The target is a serine/threonine specific protein phosphatase domain-containing protein.

Target sequence: MGEPKLVEIKDAEKIIFVGDTHGDLEVSQKVIQDYLKPGNVLIFLGDYVDRGFFSKQNLDFLLENKTESPPQVYLLQGNHEGHRILELSPADFWEGLDRELYELYASIVERFPLVAVSKDIIALHGALPDVENLAEINQIELGNEKWEQITWGDWTEAEGEQLVSISTGRPLFGRDWFFRIMNRLKKKVLVRAHQPRAPQFMFDNKCLTIFTSSAYSRERTIAIADLSKPIKDARDLEIRVI

Starting minibinder: SAAKYLIQLLDIMEKNGADPPLISYIWKLLIQLLRNSEDKSGSKSRPTPIPSDDDDDDDRDRRRRR

Backbone model:
């Protein structure tokens, strides 16, 4: 059966969060080889294509591993998985596809979940959607405002809720938006990616931003949550360079 | 190619609660067909990356291109 837009991970010993891979096949291969083991769940936060050199191969590899190990591999939507819904730049993978492959890959990636949760952790690509509860996530229509908050949203430490990005024009959310929604959803830690210039830790260490790709100037990092231990903020996750 | 018919089949199977191993098998067939397709994503003429201190790595949607 296809996965809902909200997935809950209940039976993991550890969760490995993987940020934007952007066609970095080598890092995806390394993460799968080293971490796809009994007791582990891997959550990829989106953006599997564009920017990097092996976009198709990277997406195909991740899809294959999802089909081989469905309860252990989760592929969330980033903004690059929404190209048919809201075109973007850079989009070298999408622009290089003939129409038939474009429609096929778009159809496939639009089936990916939007949000994953486990205990006190919520994981998604960009920013928190303005929902009243977790179940509402399953009702989000692709392309709507809440989908855009999840897949396109950026964070700033500034006070306030909805703000204006001078540099990108992307949806930008402040400190009050973060804490209001995290409290509403009763979650303690957000793990996300998307925003290459975001500090790794934001909002009193309750928001972790990771990237797992050679396409950016940042180190390729993953985050590991040991679910046998209490998790109160993002410093309780192990951050590892790949 | 047959890949679009496999997607349509998957839609029907998932909506009707088909057996999970059968759904997984159809996904595997679809992925194999995609892997056999020609790779057209930028393999030869990729631009040289701009140096790493360039901070123009942000994605922009079509409403904000330019």
């Amino acid at each position: 059966m296809g996965e809902p837009k909200l997935v809950e991970i209940k039976d993991a010993e550890k969760i490995i969060f993987v940020g934007d891979t952007h066609g970095d096949l080598e890092v995806s291969q390394k993460v799968i080889q080293d971490y796809l083991k009994p007791g582990n769940v891997l959550i990829f936060l989106g953006d599997y294509v564009d920017r990097g050199f092996f976009s198709k191969q990277n997406l195909d590899f991740l899809l294959e591993n999802k089909t081989e190990s469905p309860p252990q591999v989760y592929l969330l939507q980033g903004n690059h998985e929404g190209h048919r819904i809201l075109e973007l730049s850079p989009a070298d993978f999408w622009e290089g596809l003939d129409r038939e492959l474009y429609e096929l890959y778009a159809s496939i990636v639009e089936r990916f979940p939007l949000v994953a949760v486990s205990k006190d952790i919520i994981a998604l690509h960009g920013a928190l959607p303005d929902v009243e509860n977790l179940a509402e996530i399953n009702q989000i229509e692709l392309g709507n405002e809440k989908w855009e908050q999840i897949t396109w949203g950026d964070w700033t430490e500034a006070e306030g809720e909805q703000l204006v990005s001078i540099s990108t024009g992307r949806p930008l959310f402040g400190r009050d938006w973060f804490f209001r929604i995290m409290n509403r959803l009763k979650k303690k830690v957000l793990v996300r990616a998307h925003q290459p210039r975001a500090p790794q830790f934001m909002f009193d260490n309750k928001c972790l931003t990771i990237f797992t790709s050679s396409a950016y100037s940042r180190e390729r990092t993953i985050a590991i949550a040991d679910l046998s231990k209490p998790i109160k903020d993002a410093r309780d996750l192990e951050i590892r360079v790949i | 190619s047959a890949a679009k018919y496999l997607i349509q089949l998957l839609d029907i199977m998932e909506k009707n609660g088909a057996d999970p191993p059968l759904i997984s098998y159809i996904w595997k067939l679809l992925i194999q067909l995609l892997r056999n397709s020609e790779d057209k994503s930028g393999s030869k003429s990729r631009p040289t990356p701009i140096p790493s201190d360039d901070d123009d790595d942000d994605d922009r949607d079509r409403r904000r291109r330019r």

All structures and binding effects described here come from computed predictions, and none has been measured.

We begin with R60Y. In the binder's long, highly charged tail, Arg60 hydrogen-bonds backbone to backbone with target Ser89 and also bonds to the backbone of target Ser167. Introducing R60Y is predicted to leave affinity about where it was. The tyrosine only grazes target Trp152, and binder Arg65 loses its salt bridge to target Glu87. These lost contacts apparently matter little, and the starting design remains the parent sequence.

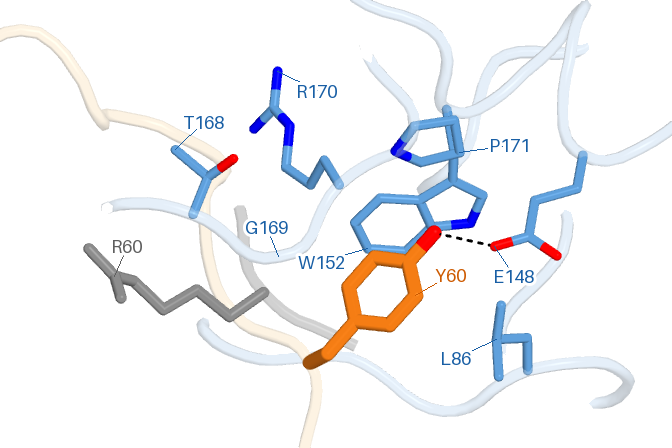
R60Y near target Trp152, Thr168 and Arg170, with the old side chain in gray, the new one in orange and target residues in blue. Only one of the repeated predictions is pictured each time, with dashes for its possible hydrogen bonds; a bond that most other predictions lack is treated as absent in the text.

The next variant combines K40P, R46K and S52A, all in the tail. Lys40 has no stable partner, while Arg46 and Ser52 just brush target Phe53 and Ser217, respectively. Swapped into the parent sequence, the three edits do not appreciably alter predicted binding. The binder settles differently, with Lys46 against target Phe53, Ala52 skimming target Arg51 and Tyr216, and Pro40 free. Binder Asp58 loses its salt bridge to target Arg197, so gains and losses may cancel. The edits are dropped.

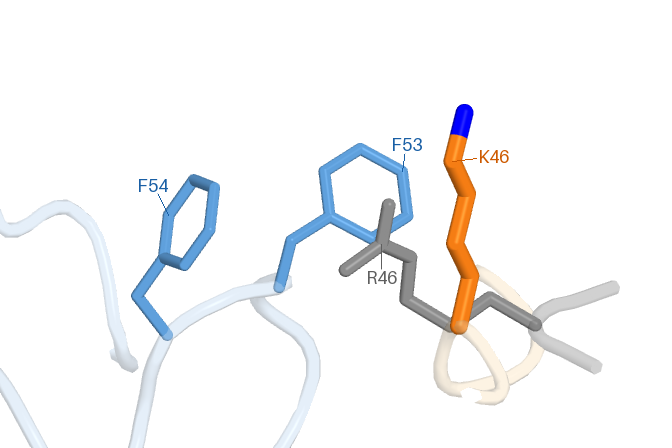
R46K beside target Phe53 and Phe54.

Now consider D58N, R62K and R64K. Asp58 rests on target Thr168 and pairs with target Arg197, Arg62 makes a backbone hydrogen bond with target Glu87, and Arg64 bonds to the backbone of target Gly169. With these edits installed, the binder is predicted to be roughly equivalent. The tail rearranges: Asn58 gives up the salt bridge, Lys62 bonds to target Ser89, and Lys64 takes over the Glu87 backbone bond while pairing with target Glu95. Any residue but proline offers the same backbone groups, which may explain this easy exchange of partners. The parent sequence stands.

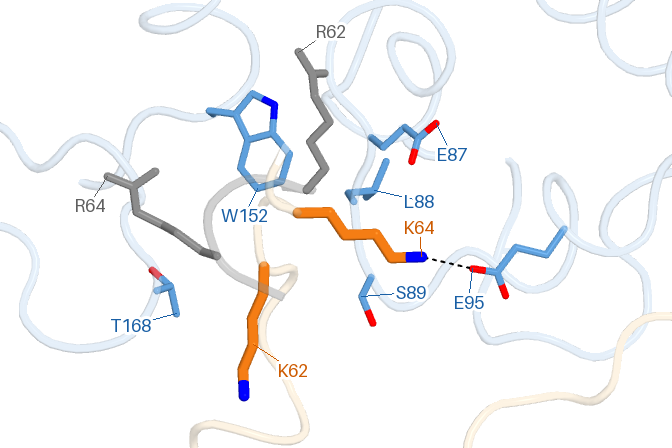
R62K and R64K near target Glu87, Ser89, Glu95 and Thr168, with the old binder overlaid on the new pose.

Another variant joins R35K and S37M, in the binder's second helix, with R60Y. Arg35 lies against target Asp60 and pairs with target Glu64, Ser37 scarcely reaches target Lys56 and Leu101, and Arg60 bonds to target Ser89 and Ser167. Introducing the three edits raises predicted affinity, and this variant becomes the parent sequence. Lys35 preserves the arginine's contacts, Tyr60 keeps the Ser89 bond and leans on target Thr168, and Met37 reaches target Glu100, Leu101 and Leu104. Since R60Y alone changed little, a long nonpolar methionine covering leucines is an attractive explanation, but nothing isolates its contribution.

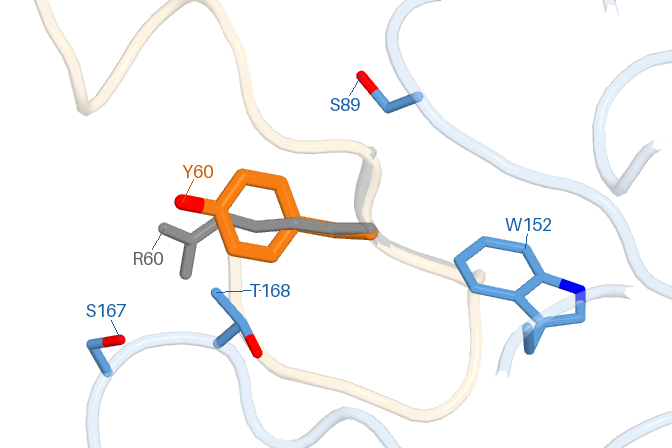
R60Y among target Ser89, Trp152, Ser167 and Thr168.

D11N removes a charge from the first helix, where Asp11 forms a salt bridge with target Arg111. Placed in the parent sequence, it leaves modelled binding essentially unchanged. Asn11 hydrogen-bonds to the same arginine, suggesting that a neutral polar partner is enough here. The edit is not kept in this round.

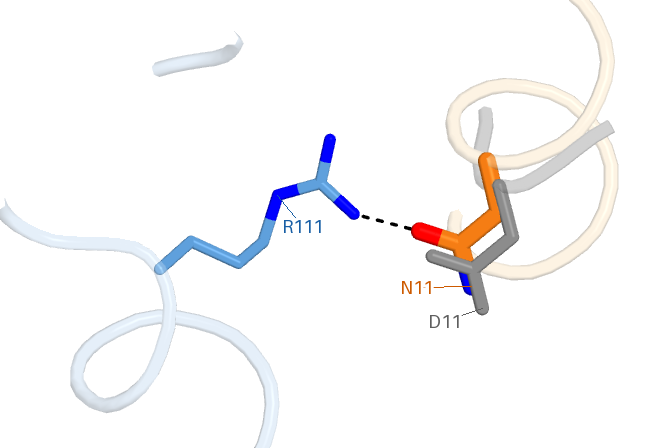
D11N facing target Arg111.

S24N lengthens a second-helix residue that only just reaches target Thr67. With Asn24 installed, the design is predicted to be a better binder. The amide hydrogen-bonds to the backbone of Thr67, probably because asparagine spans a gap that serine cannot. Some tail contacts disappear, including a salt bridge from binder Arg62 to target Glu87, but this single edit improves the prediction nonetheless and joins the parent sequence.

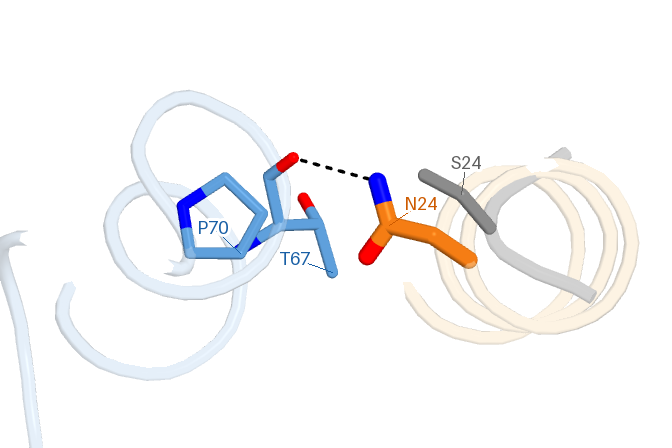
S24N beside target Thr67 and Pro70.

Back in the tail, we try P49V, Y60G and R63Y. Pro49 sits against target Phe53, Tyr60 bonds to the backbone of target Ser89, and Arg63 touches target Leu86 and pairs with target Glu148. Introducing this set leaves expected affinity much the same. Val49 loses hold and Gly60 makes only glancing contacts, whereas Tyr63 covers Leu86 and target Trp152 and hydrogen-bonds to Glu148. Binder Asp61 also moves to pair with target Arg51. The new contacts may simply offset the lost ones, and the set is discarded.

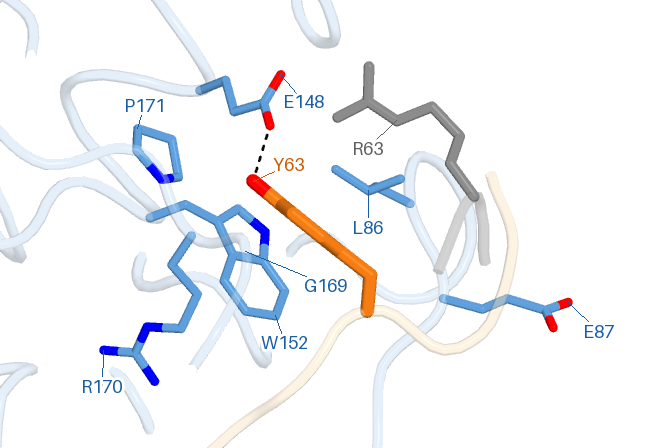
R63Y near target Leu86, Glu148 and Trp152, with the old binder overlaid on the new pose.

The following variant carries I7L, D11N and R63I. In the first helix, Ile7 rests on target Leu104 and Asp11 pairs with target Arg111; in the tail, Arg63 contacts target Leu86 and Glu148. Swapped in together, these edits boost predicted binding and give us a new parent sequence. Leu7 makes only light contacts, and Asn11 again hydrogen-bonds to Arg111. Ile63 nestles against target Leu86, Trp152 and Gly169 and forms a backbone bond with target Thr168. The pose shifts too, bringing binder Asp59 against target Pro196 and binder Tyr60 against target Arg170. Isoleucine plausibly suits the nonpolar leucine and tryptophan surface, although tyrosine reached it without a net gain, and the improvement belongs to the edits as a group.

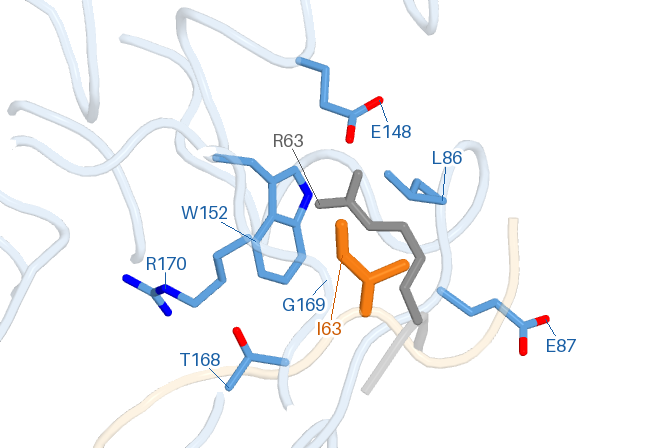
R63I among target Leu86, Trp152, Thr168 and Gly169, with the old binder overlaid on the new pose.

Y60D replaces a ring that now lies against target Arg170, Gln195, Pro196 and Arg197 and hydrogen-bonds to the Arg197 backbone. With aspartate installed, the binder is predicted to perform about as well. Asp60 touches its surroundings only lightly, so the tyrosine's broad contact seems dispensable; perhaps nearby target arginines make a negative charge an acceptable substitute. Tyr60 stays.

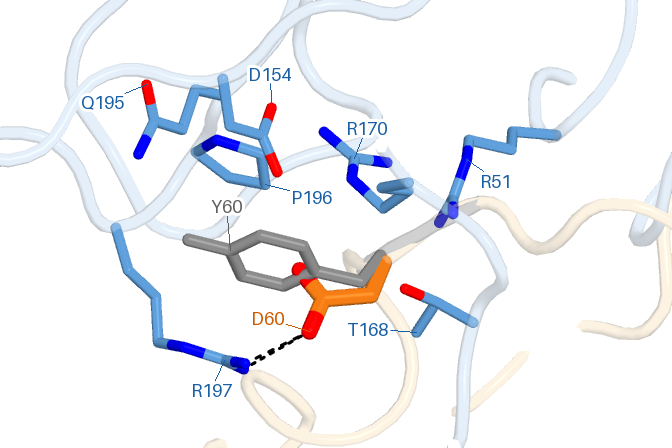
Y60D near target Arg51, Arg170, Pro196 and Arg197.

D39I alters a residue just past the second helix that has no consistent target contact. Introducing it makes little difference to predicted affinity. Ile39 does settle against target Lys56 and Leu97, but a contact made from a flexible loop may be worth little. The edit is left out.

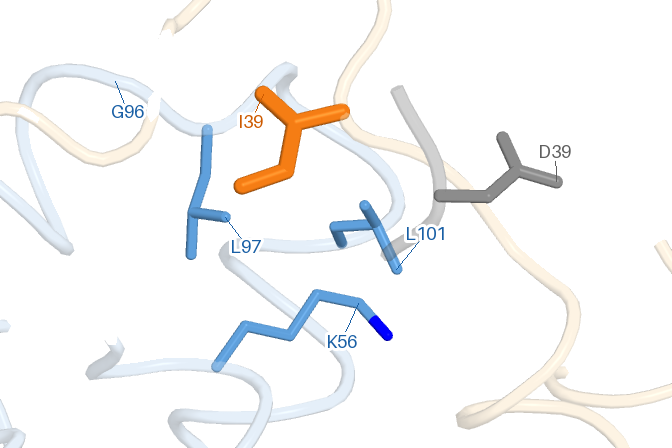
D39I near target Lys56 and Leu97, with the old binder overlaid on the new pose.

K44D reverses the charge of another tail residue without a lasting partner. Swapped into the parent sequence, it has no clear effect on computed binding. Asp44 finds no partner either, which probably explains the indifference, and Lys44 is retained.

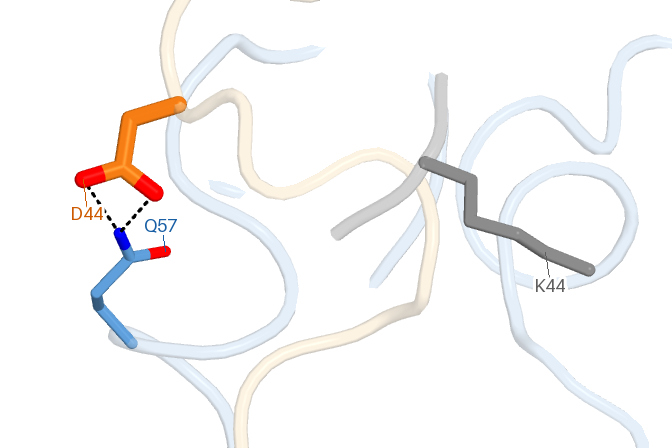
K44D near target Gln57, with the old binder overlaid on the new pose.

Take E14Q, E38S and R62T together. Glu14, in the first helix, pairs with target Arg111, and Glu38, ending the second, has no regular contact. Arg62 bonds to the backbones of target Ser89 and Ser167 and rests on target Thr168. With all three edits installed, the model predicts a comparable binder. Gln14 hydrogen-bonds to Arg111, Ser38 brushes target Leu101, and Thr62 keeps the Ser89 and Thr168 contacts. Much of the original arrangement survives, a likely reason for the tolerance. None of these edits is adopted.

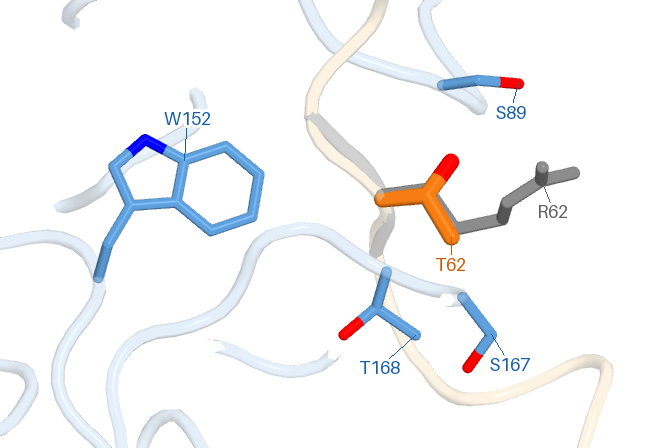
R62T beside target Ser89, Ser167 and Thr168.

We turn to S1H, D56Y and R64A. Ser1 hydrogen-bonds to target Glu100, and Asp56 grazes target Arg197. Arg64 lies along target Glu87, Leu88 and Ser89, bonds to the Glu87 backbone and forms a salt bridge with target Glu95. Introducing these edits lowers predicted affinity, so the parent sequence is kept. His1 still bonds to Glu100, through its backbone, and Tyr56 remains marginal, but Ala64 loses contact altogether. The pose shifts, and binder Asp58 and Asp59 lose their backbone bonds to target Arg51. Removing an anchor at position 64 may unsettle the tail, though the other edits could contribute.

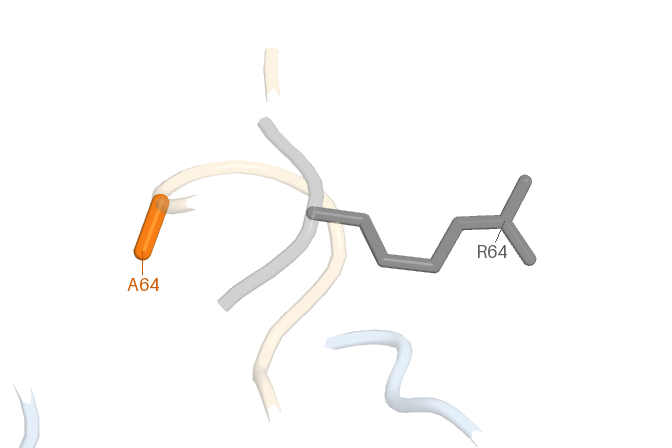
R64A, with the old binder overlaid on the new pose and no target residue close enough to draw.

K40P returns on its own, with Lys40 still lacking a steady partner. Placed in the current parent sequence, it does not noticeably change predicted binding. Pro40 rests on target Leu97 and Leu101, but as with Ile39, touching this patch from the loop appears to add little. We keep Lys40.

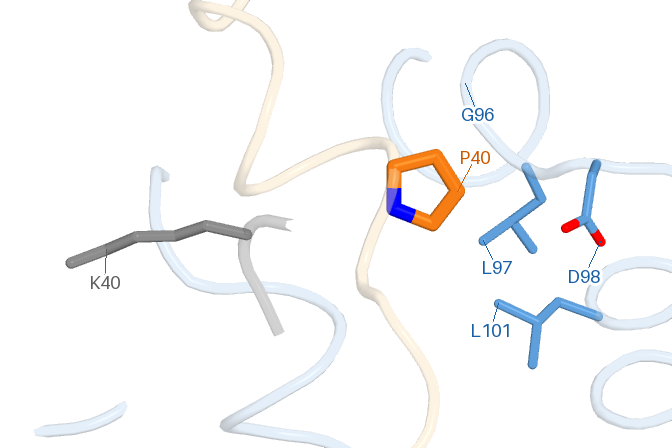
K40P near target Leu97 and Leu101, with the old binder overlaid on the new pose.

E38L puts a nonpolar side chain in place of the unengaged glutamate ending the second helix. With it installed, the binder is expected to be about equivalent. Like serine before it, leucine only skims target Leu101, so this position probably lies too far toward the edge to matter. The parent sequence is unchanged.

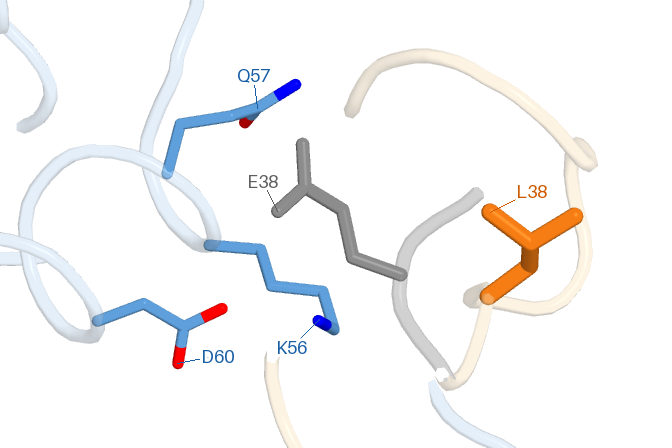
E38L near target Lys56, Gln57 and Asp60.

Now combine K35Y, Y60D and R64F. Lys35 contacts target Asp60 and pairs with target Glu64, Tyr60 lies against target Arg170 and Gln195 through Arg197, and Arg64 follows target Glu87 through Ser89 while pairing with Glu95. Introducing the three edits weakens predicted affinity, and they are rejected. Binder Asp60 gains a salt bridge to Arg197. Tyr35 and Phe64 still lie against the target, but both forfeit their salt bridges, and binder Arg66 lets go of target Glu148 and Gly169. Because Y60D alone was tolerated, the lost positive charges are the likelier cause, although we cannot separate their effects.

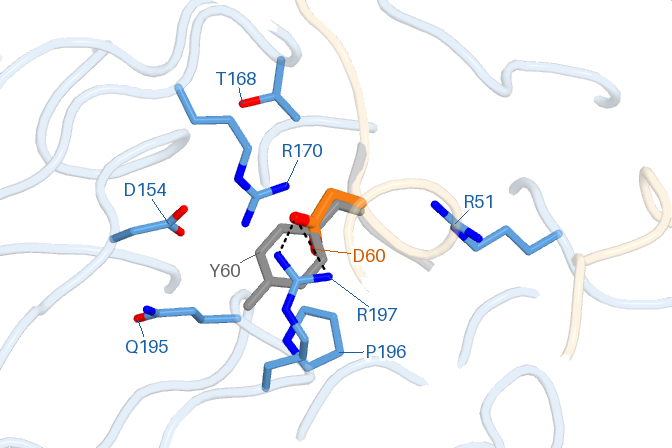
Y60D near target Arg170, Pro196 and Arg197.

The best design overall carries I7L, D11N, S24N, R35K, S37M, R60Y and R63I. It is predicted to bind far better than the starting design, with a confidently modelled interface.

Final sequence: SAAKYLLQLLNIMEKNGADPPLINYIWKLLIQLLKNMEDKSGSKSRPTPIPSDDDDDDDYDRIRRR

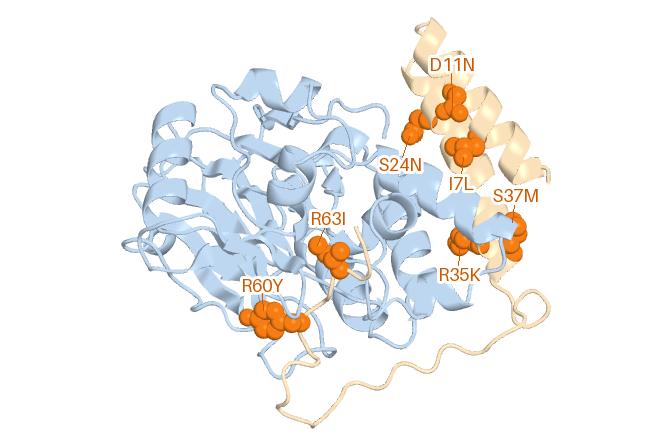
The final complex, with the target in pale blue, the binder in pale orange and side chains that differ from the start as orange spheres.

The predictions favor a binder that holds this target with both helices and tail. On the helices, Trp27, Ile31, Leu34 and Met37 supply large nonpolar side chains to cover target Leu63, Leu101, Leu104, Tyr105 and Ile108. Polar groups border that surface: asparagine at 24 for the backbone of target Thr67, the best-isolated gain, and lysine or arginine at 35 for target Glu64. Binder positions 11 and 14 can meet target Arg111 with an acid or an amide.

In the tail, the favored arrangement places Asp61 against target Arg51, Asn79 and His80, despite the nearby like charge of target Asp47, although this aspartate was never itself edited. Position 62 supplies a backbone bond to target Ser89, and a nonpolar residue at 63 covers target Leu86 and Trp152. Long positive side chains at 64 and 66 reach target Glu95 and Glu148. Position 60 is tolerant, and edits at 38 to 40 and at 44 offer little predicted benefit. The models argue most against giving up the positive charges at binder positions 35 and 64, with the caution that those losses were seen only alongside other edits.